Tuning a minibinder against a PadR family regulator

The starting design is a 63-residue minibinder that lays its second and third helices against a PadR family transcriptional regulator from Oscillospiraceae.

Target: MAIDTFKKGSIEMLTLLIMRETDIYGYQLVHLLKERSKGIITVQEGSLYPLLYRMVDAGYISGRDETVETKFGRRRTRVVYYMEPKGILRLEQLEKEYYEVQEGIENVFRYSQEHRSESSGWTGG

Starting design: QSEPERIARNYNFSDRDEAYAFFTEIMARLYADSDSASEEEEEELDDEASAIFRRMLEFLRSQ

Predicted starting complex, target first:
């Protein structure tokens, strides 16, 4: 849970990226995030739904009721989320901010690498 | 009906911040033990979460 908490700001961006391609419901979103990140990004559903609420309240996405067939063959009514035009602008803003932060992080990593006092290596003979 | 779903159905929000705080807490309660849930149990939890979220959407539309 520490990783998905740390990456909380990125989850909004990734959610909008997924929704640009397909309408989804909450369970699908959780699994797509995990699958597309190759297991690195996991989000608890309990944390995801409050985020989705704020995104709907902000007008970035909307929800509609839809009967879907679940992975287990059941038919369930779900709120299916889709991107609003305002969400496209939000995604652009989030992407810009993300790459700015990534540049800063890389600069800090580079400083640490350039100032290490020793290197690792084999010591056996 | 889960206890969080039953509570959410009867809650009466006064504003958006209260609704958000309530929804955050209710989702945390609904998923409190989900680490041990099977995939099928997770999908049933999502069914309940979706029903609760629908209630929140009704509130947002009334604003």
């Amino acid at each position: 849970m520490a990783i998905d908490t740390f990456k909380k700001g990125s989850i909004e961006m990734l959610t909008l990226l997924i929704m640009r391609e397909t309408d989804i419901y909450g369970y699908q979103l959780v699994h797509l995030l995990k699958e597309r990140s190759k297991g690195i990004i996991t989000v608890q559903e309990g944390s995801l739904y409050p985020l989705l609420y704020r995104m709907v309240d902000a007008g970035y996405i909307s929800g509609r009721d839809e009967t879907v067939e679940t992975k287990f063959g059941r038919r369930r009514t779900r709120v299916v989320y889709y991107m609003e035009p305002k969400g496209i602008l939000r995604l652009e803003q989030l992407e810009k901010e993300y790459y700015e932060v990534q540049e800063g992080i890389e600069n800090v990593f580079r400083y640490s690498q350039e100032h290490r006092s020793e290197s690792s290596g084999w010591t056996g003979g | 009906q889960s206890e969080p779903e039953r509570i959410a159905r009867n809650y009466n929000f006064s504003d958006r911040d209260e609704a958000y705080a309530f929804f955050t807490e209710i989702m945390a309660r609904l998923y409190a033990d989900s680490d041990s849930a099977s995939e099928e149990e997770e999908e049933e939890l999502d069914d309940e979460a979706s029903a609760i979220f629908r209630r929140m959407l009704e509130f947002l539309r009334s604003q």

The binder's F23, M27 and F53 rest on a helical patch around the target's Y49, P50 and Y53. Nearby, acidic residues on the binder's third helix face the target's K71, R74, R76 and R78. All structures and binding changes here are computed, and none has been checked by measurement.

1. Problem: The binder's Y20 rests on the target's P50, Y53 and R54, and its T24 on P50. Hypothetically, would Y to H at position 20 plus T to E at position 24 make binding worse or better? Solution: Better, by prediction, and this candidate becomes the current lead. H20 gives up P50 but hydrogen-bonds to the target's D57, while E24 forms a salt bridge with the target's R54. Either polar pairing could explain the gain.

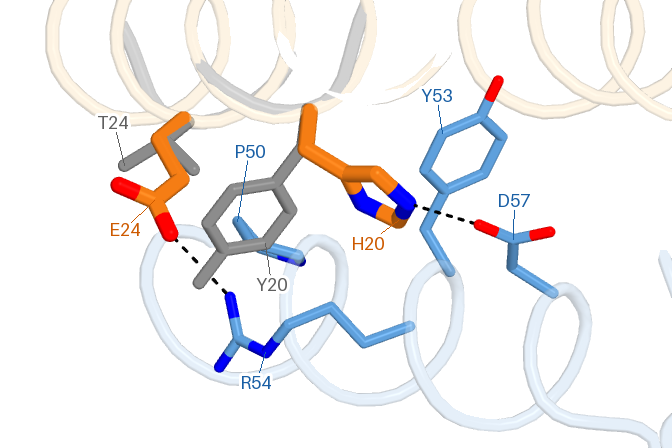
Y to H at position 20 and T to E at position 24 near the target's P50, Y53, R54 and D57, with old side chains gray, new ones orange and target residues blue. These views use one predicted model apiece and draw its polar contacts as dashes; the text follows the consensus of the predictions, so the two can differ.

2. Problem: The binder's Y31 touches the target's E45 and G46. In short, what is the expected effect of Y to F at position 31? Solution: Essentially none is expected, so the current lead stays. F31 keeps both contacts and adds the target's Y49, suggesting the hydroxyl contributes little.

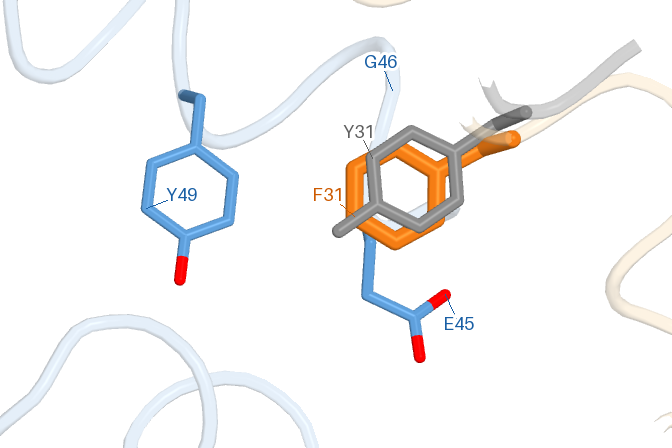
Y to F at position 31, beside the target's E45, G46 and Y49.

3. Problem: The binder's E43 hydrogen-bonds to the target's T70, touches F72, pairs with R74 and makes a backbone hydrogen bond with R78. Would you expect E to D at position 43 to destabilise the complex? Solution: No, it is predicted to be stabilised, and this candidate becomes the current lead. D43 keeps the other contacts but moves its salt bridge from R74 to R78, which may suit the shorter acid better.

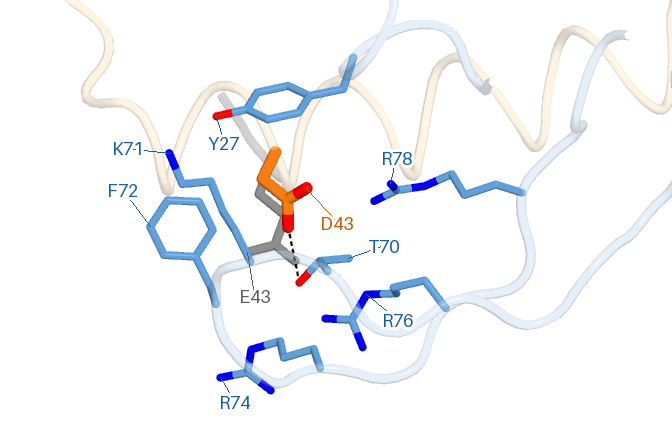
E to D at position 43, among the target's T70, F72, R74 and R78.

4. Problem: The binder's F23 lies against the target's Y49, P50 and Y53, while its A28 has no steady contact. True or false: F to A at position 23 plus A to G at position 28 would favor binding. Solution: False; the pair is predicted to disfavor it. A23 reaches only Y53, and G28 just grazes the target's G46. Lost ring packing or a glycine-loosened helix could be responsible.

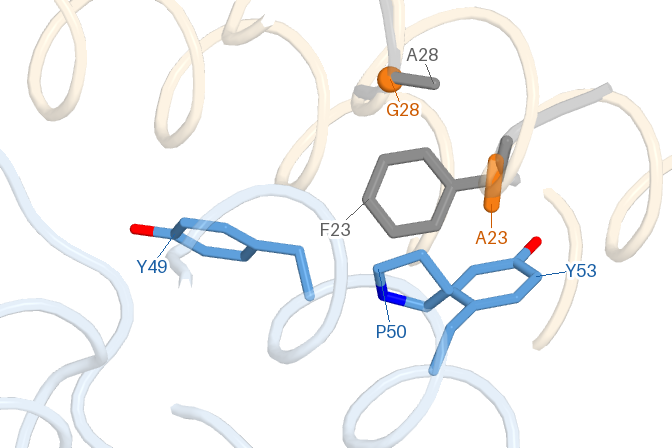
F to A at position 23 and A to G at position 28, with the target's Y49, P50 and Y53.

5. Problem: The binder's D47 forms salt bridges with the target's R76 and R78, and its L57 touches V56. What is the expected outcome of D to N at position 47 plus L to F at position 57? Solution: Greatly diminished binding is predicted. N47 loses both salt bridges, while F57 still meets V56. Lost charge and added bulk are both suspects, and this candidate cannot separate them.

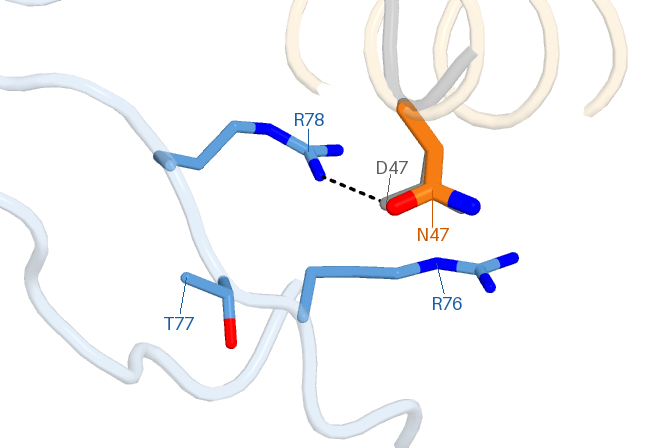
D to N at position 47, near the target's R76, T77 and R78.

6. Problem: The binder's A19 brushes the target's Y53, and its D47 pairs with R76 and R78. Would A to S at position 19 plus D to N at position 47 make binding worse or better? Solution: Neither, by prediction, so the current lead stays. S19 hydrogen-bonds to Y53, and N47 to R78. These bonds may offset the lost salt bridges, or neither position may matter much.

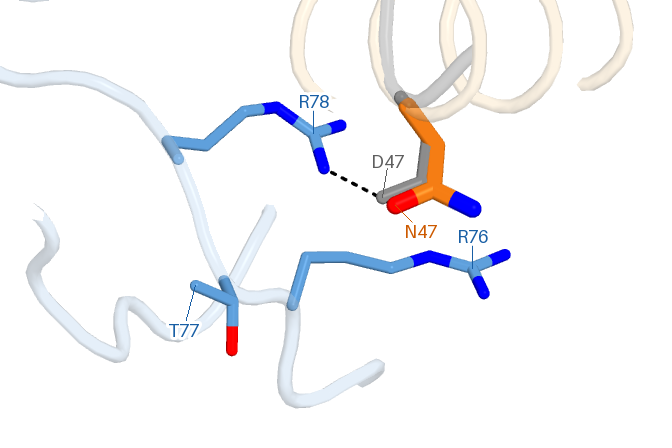
D to N at position 47, facing the target's R76 and R78.

7. Problem: The binder's R16 forms a salt bridge with the target's D57. Briefly, what should R to K at position 16 do to binding? Solution: It is expected to have no real effect and is not carried forward. K16 keeps the bridge, so either positive side chain seems adequate.

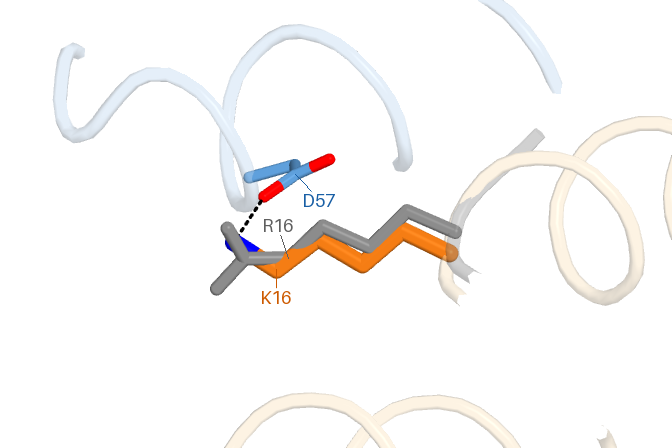
R to K at position 16, opposite the target's D57.

8. Problem: The binder's D46 hydrogen-bonds to the target's Y49 and the backbone of Y27, and pairs with R78. Would D to L at position 46 destabilise the complex? Solution: Yes, the complex is predicted to be destabilised. L46 merely rests against Y27. Leucine is similar in size but offers neither charge nor side-chain hydrogen bonds, which probably explains the loss.

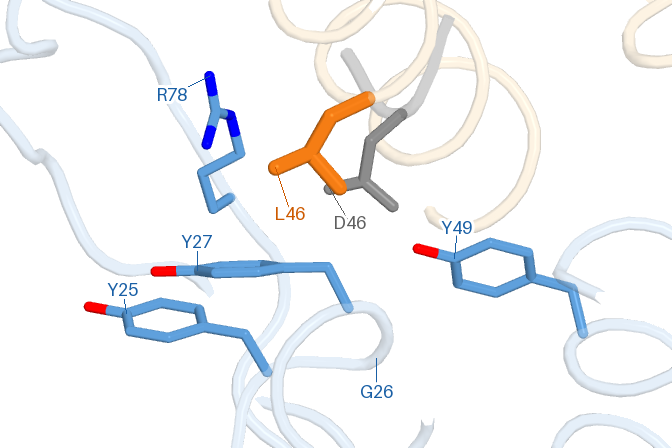
D to L at position 46, among the target's Y27, Y49 and R78.

9. Problem: The binder's S50 touches the target's R78 and hydrogen-bonds to the V79 backbone, while its F53 nestles among Y49, L52, Y53, V56, V79 and Y81. True or false: S to W at position 50 plus F to L at position 53 would favor binding. Solution: False; predicted binding is far worse, and no reliable bound arrangement emerges. Tryptophan may crowd a tight spot, or leucine may underfill the pocket.

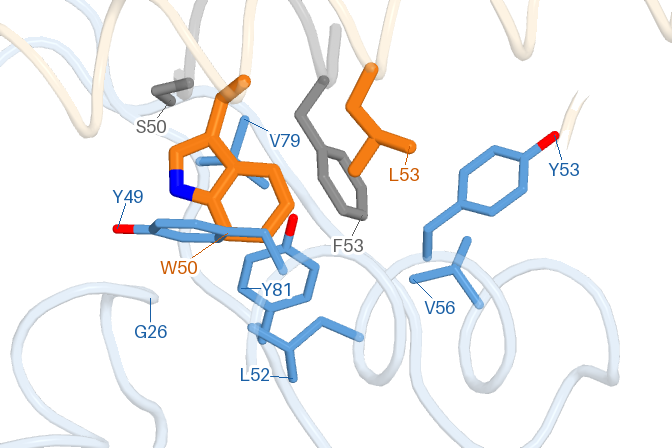
S to W at position 50 and F to L at position 53, with the target's Y49, L52, Y53, V56, V79 and Y81.

10. Problem: The binder's D43 bonds with the target's T70 and R78, while its F59 skims Y53. What is the expected outcome of D to L at position 43 plus F to I at position 59? Solution: Sharply diminished binding is predicted. L43 touches Y27 and F72 but loses the polar bonds, and I59 makes no lasting contact. Position 43 seems the likelier cause, though neither substitution is tested alone.

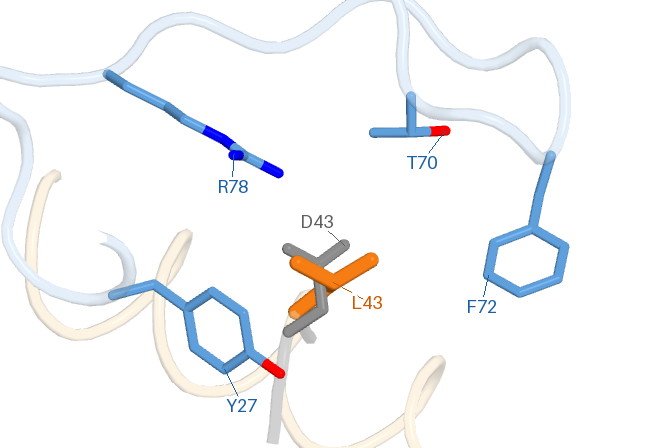
D to L at position 43, near the target's Y27, T70, F72 and R78.

11. Problem: The binder's D47 bridges the target's R76 and R78. Would D to N at position 47, by itself, make binding worse or better? Solution: Neither, by prediction, and the current lead stays. N47 touches R76 and hydrogen-bonds to R78, so a neutral polar group apparently suffices. That casts suspicion on the other substitution in candidate 5.

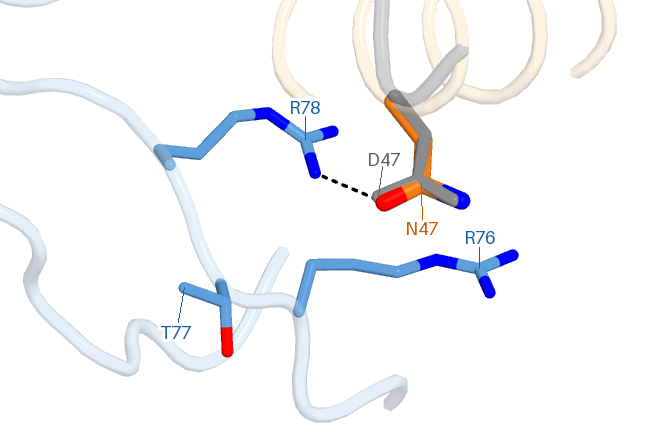
D to N at position 47 alone, beside the target's R76 and R78.

12. Problem: The binder's F23 covers the target's Y49, P50 and Y53. What is the expected effect of F to A at position 23 alone? Solution: It is expected to diminish binding. A23 retains only Y53, so lost packing probably hurts even without the glycine of candidate 4.

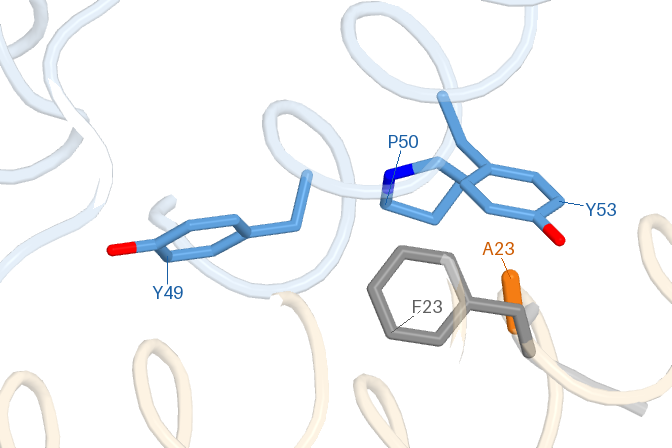
F to A at position 23, over the target's Y49, P50 and Y53.

13. Problem: The binder's L57 sits against the target's V56. Would you expect L to F at position 57 alone to destabilise the complex? Solution: Yes, it is predicted to be severely destabilised, enough to account for candidate 5. F57 still touches V56, so the contacts do not explain the drop. The larger, stiffer ring may simply fit poorly.

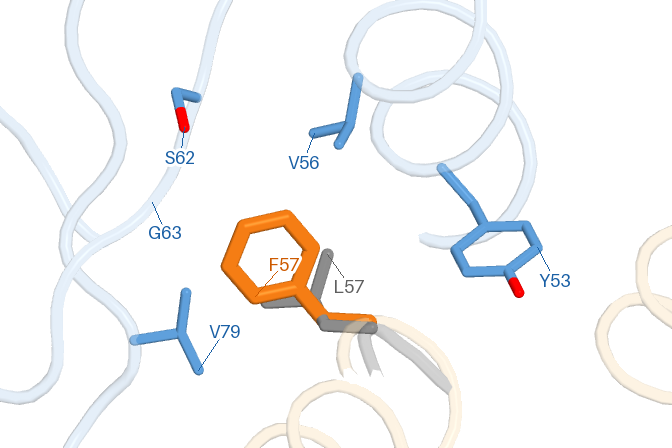
L to F at position 57, near the target's Y53, V56 and V79.

14. Problem: The binder's E40 leans on the target's F72. True or false: E to V at position 40 would favor binding. Solution: False; it is predicted to disfavor binding. V40 keeps that contact, leaving the cause unclear. Valine suits helices poorly, and it also removes a negative charge near the target's basic residues.

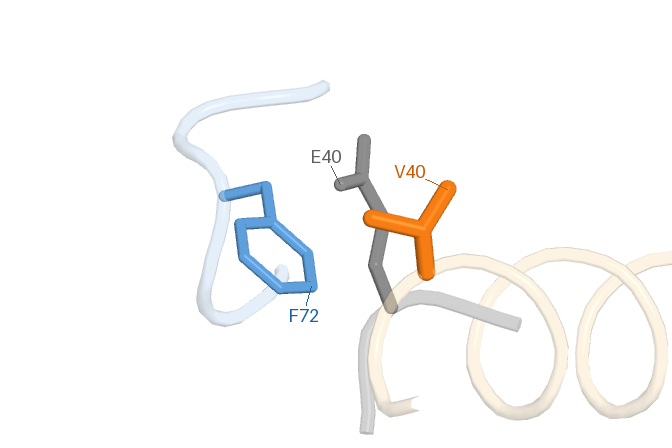
E to V at position 40, against the target's F72.

15. Problem: The binder's F23 contacts the target's Y49, P50 and Y53, and its D46 bonds with Y27, Y49 and R78. What is the expected outcome of F to W at position 23 plus D to W at position 46? Solution: Predicted binding collapses, and the binder cannot be placed with confidence. Either large ring could clash, and tryptophan cannot replace the charge of D46.

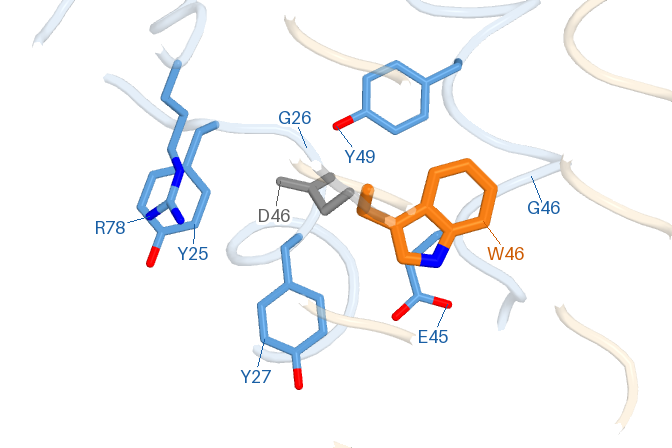
D to W at position 46, among the target's Y27, Y49 and R78.

16. Problem: The binder's A49 sits against the target's Y49. Would A to K at position 49 make binding worse or better? Solution: Far worse, by prediction, with no dependable model of the complex. There is probably too little room for a long, charged side chain against that ring.

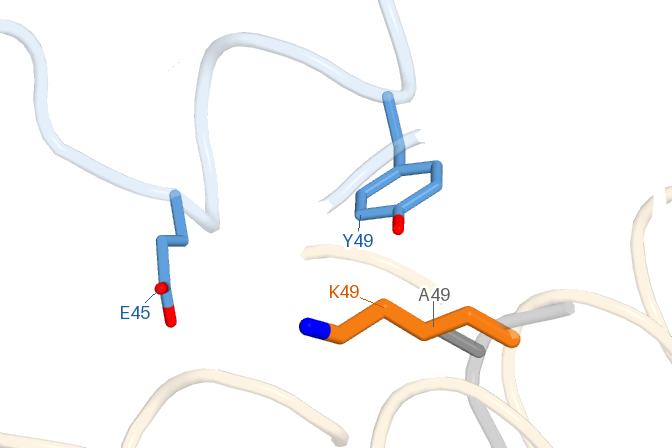
A to K at position 49, near the target's E45 and Y49.

The best design is candidate 3, which carries Y to H at position 20, T to E at position 24 and E to D at position 43. It is predicted to bind far better than the start, with a confidently modelled interface. In this final model, E24 touches the target's P50 but no longer shows the salt bridge with R54.

Final design: QSEPERIARNYNFSDRDEAHAFFEEIMARLYADSDSASEEEEDELDDEASAIFRRMLEFLRSQ

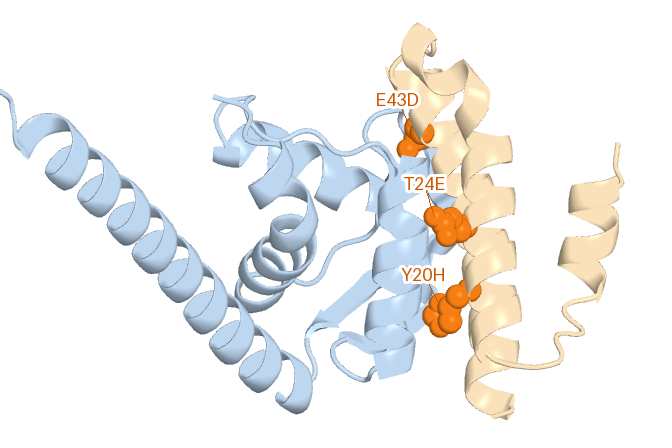
The whole final complex, with the target pale blue, the binder pale orange and side chains that differ from the start as orange spheres.

So what does this target want? Against its helical patch, the predictions favor a snug hydrophobic face on the binder: phenylalanine at 23, alanine at 49 and leucine at 57. Binder F53 and S50 look worth keeping too, although they are only changed together. At the edge of that patch, H20 and E24 are favored as a pair.

Toward the target's basic strands and loop, the predictions favor short acids at binder positions 43 and 46, both pairing with R78, and glutamate over valine at 40. They tolerate asparagine at 47, lysine at 16 and phenylalanine at 31. They argue against shrinking the ring at 23, adding bulk at 49 or 57, and trading the acids at 40, 43 or 46 for hydrophobic side chains.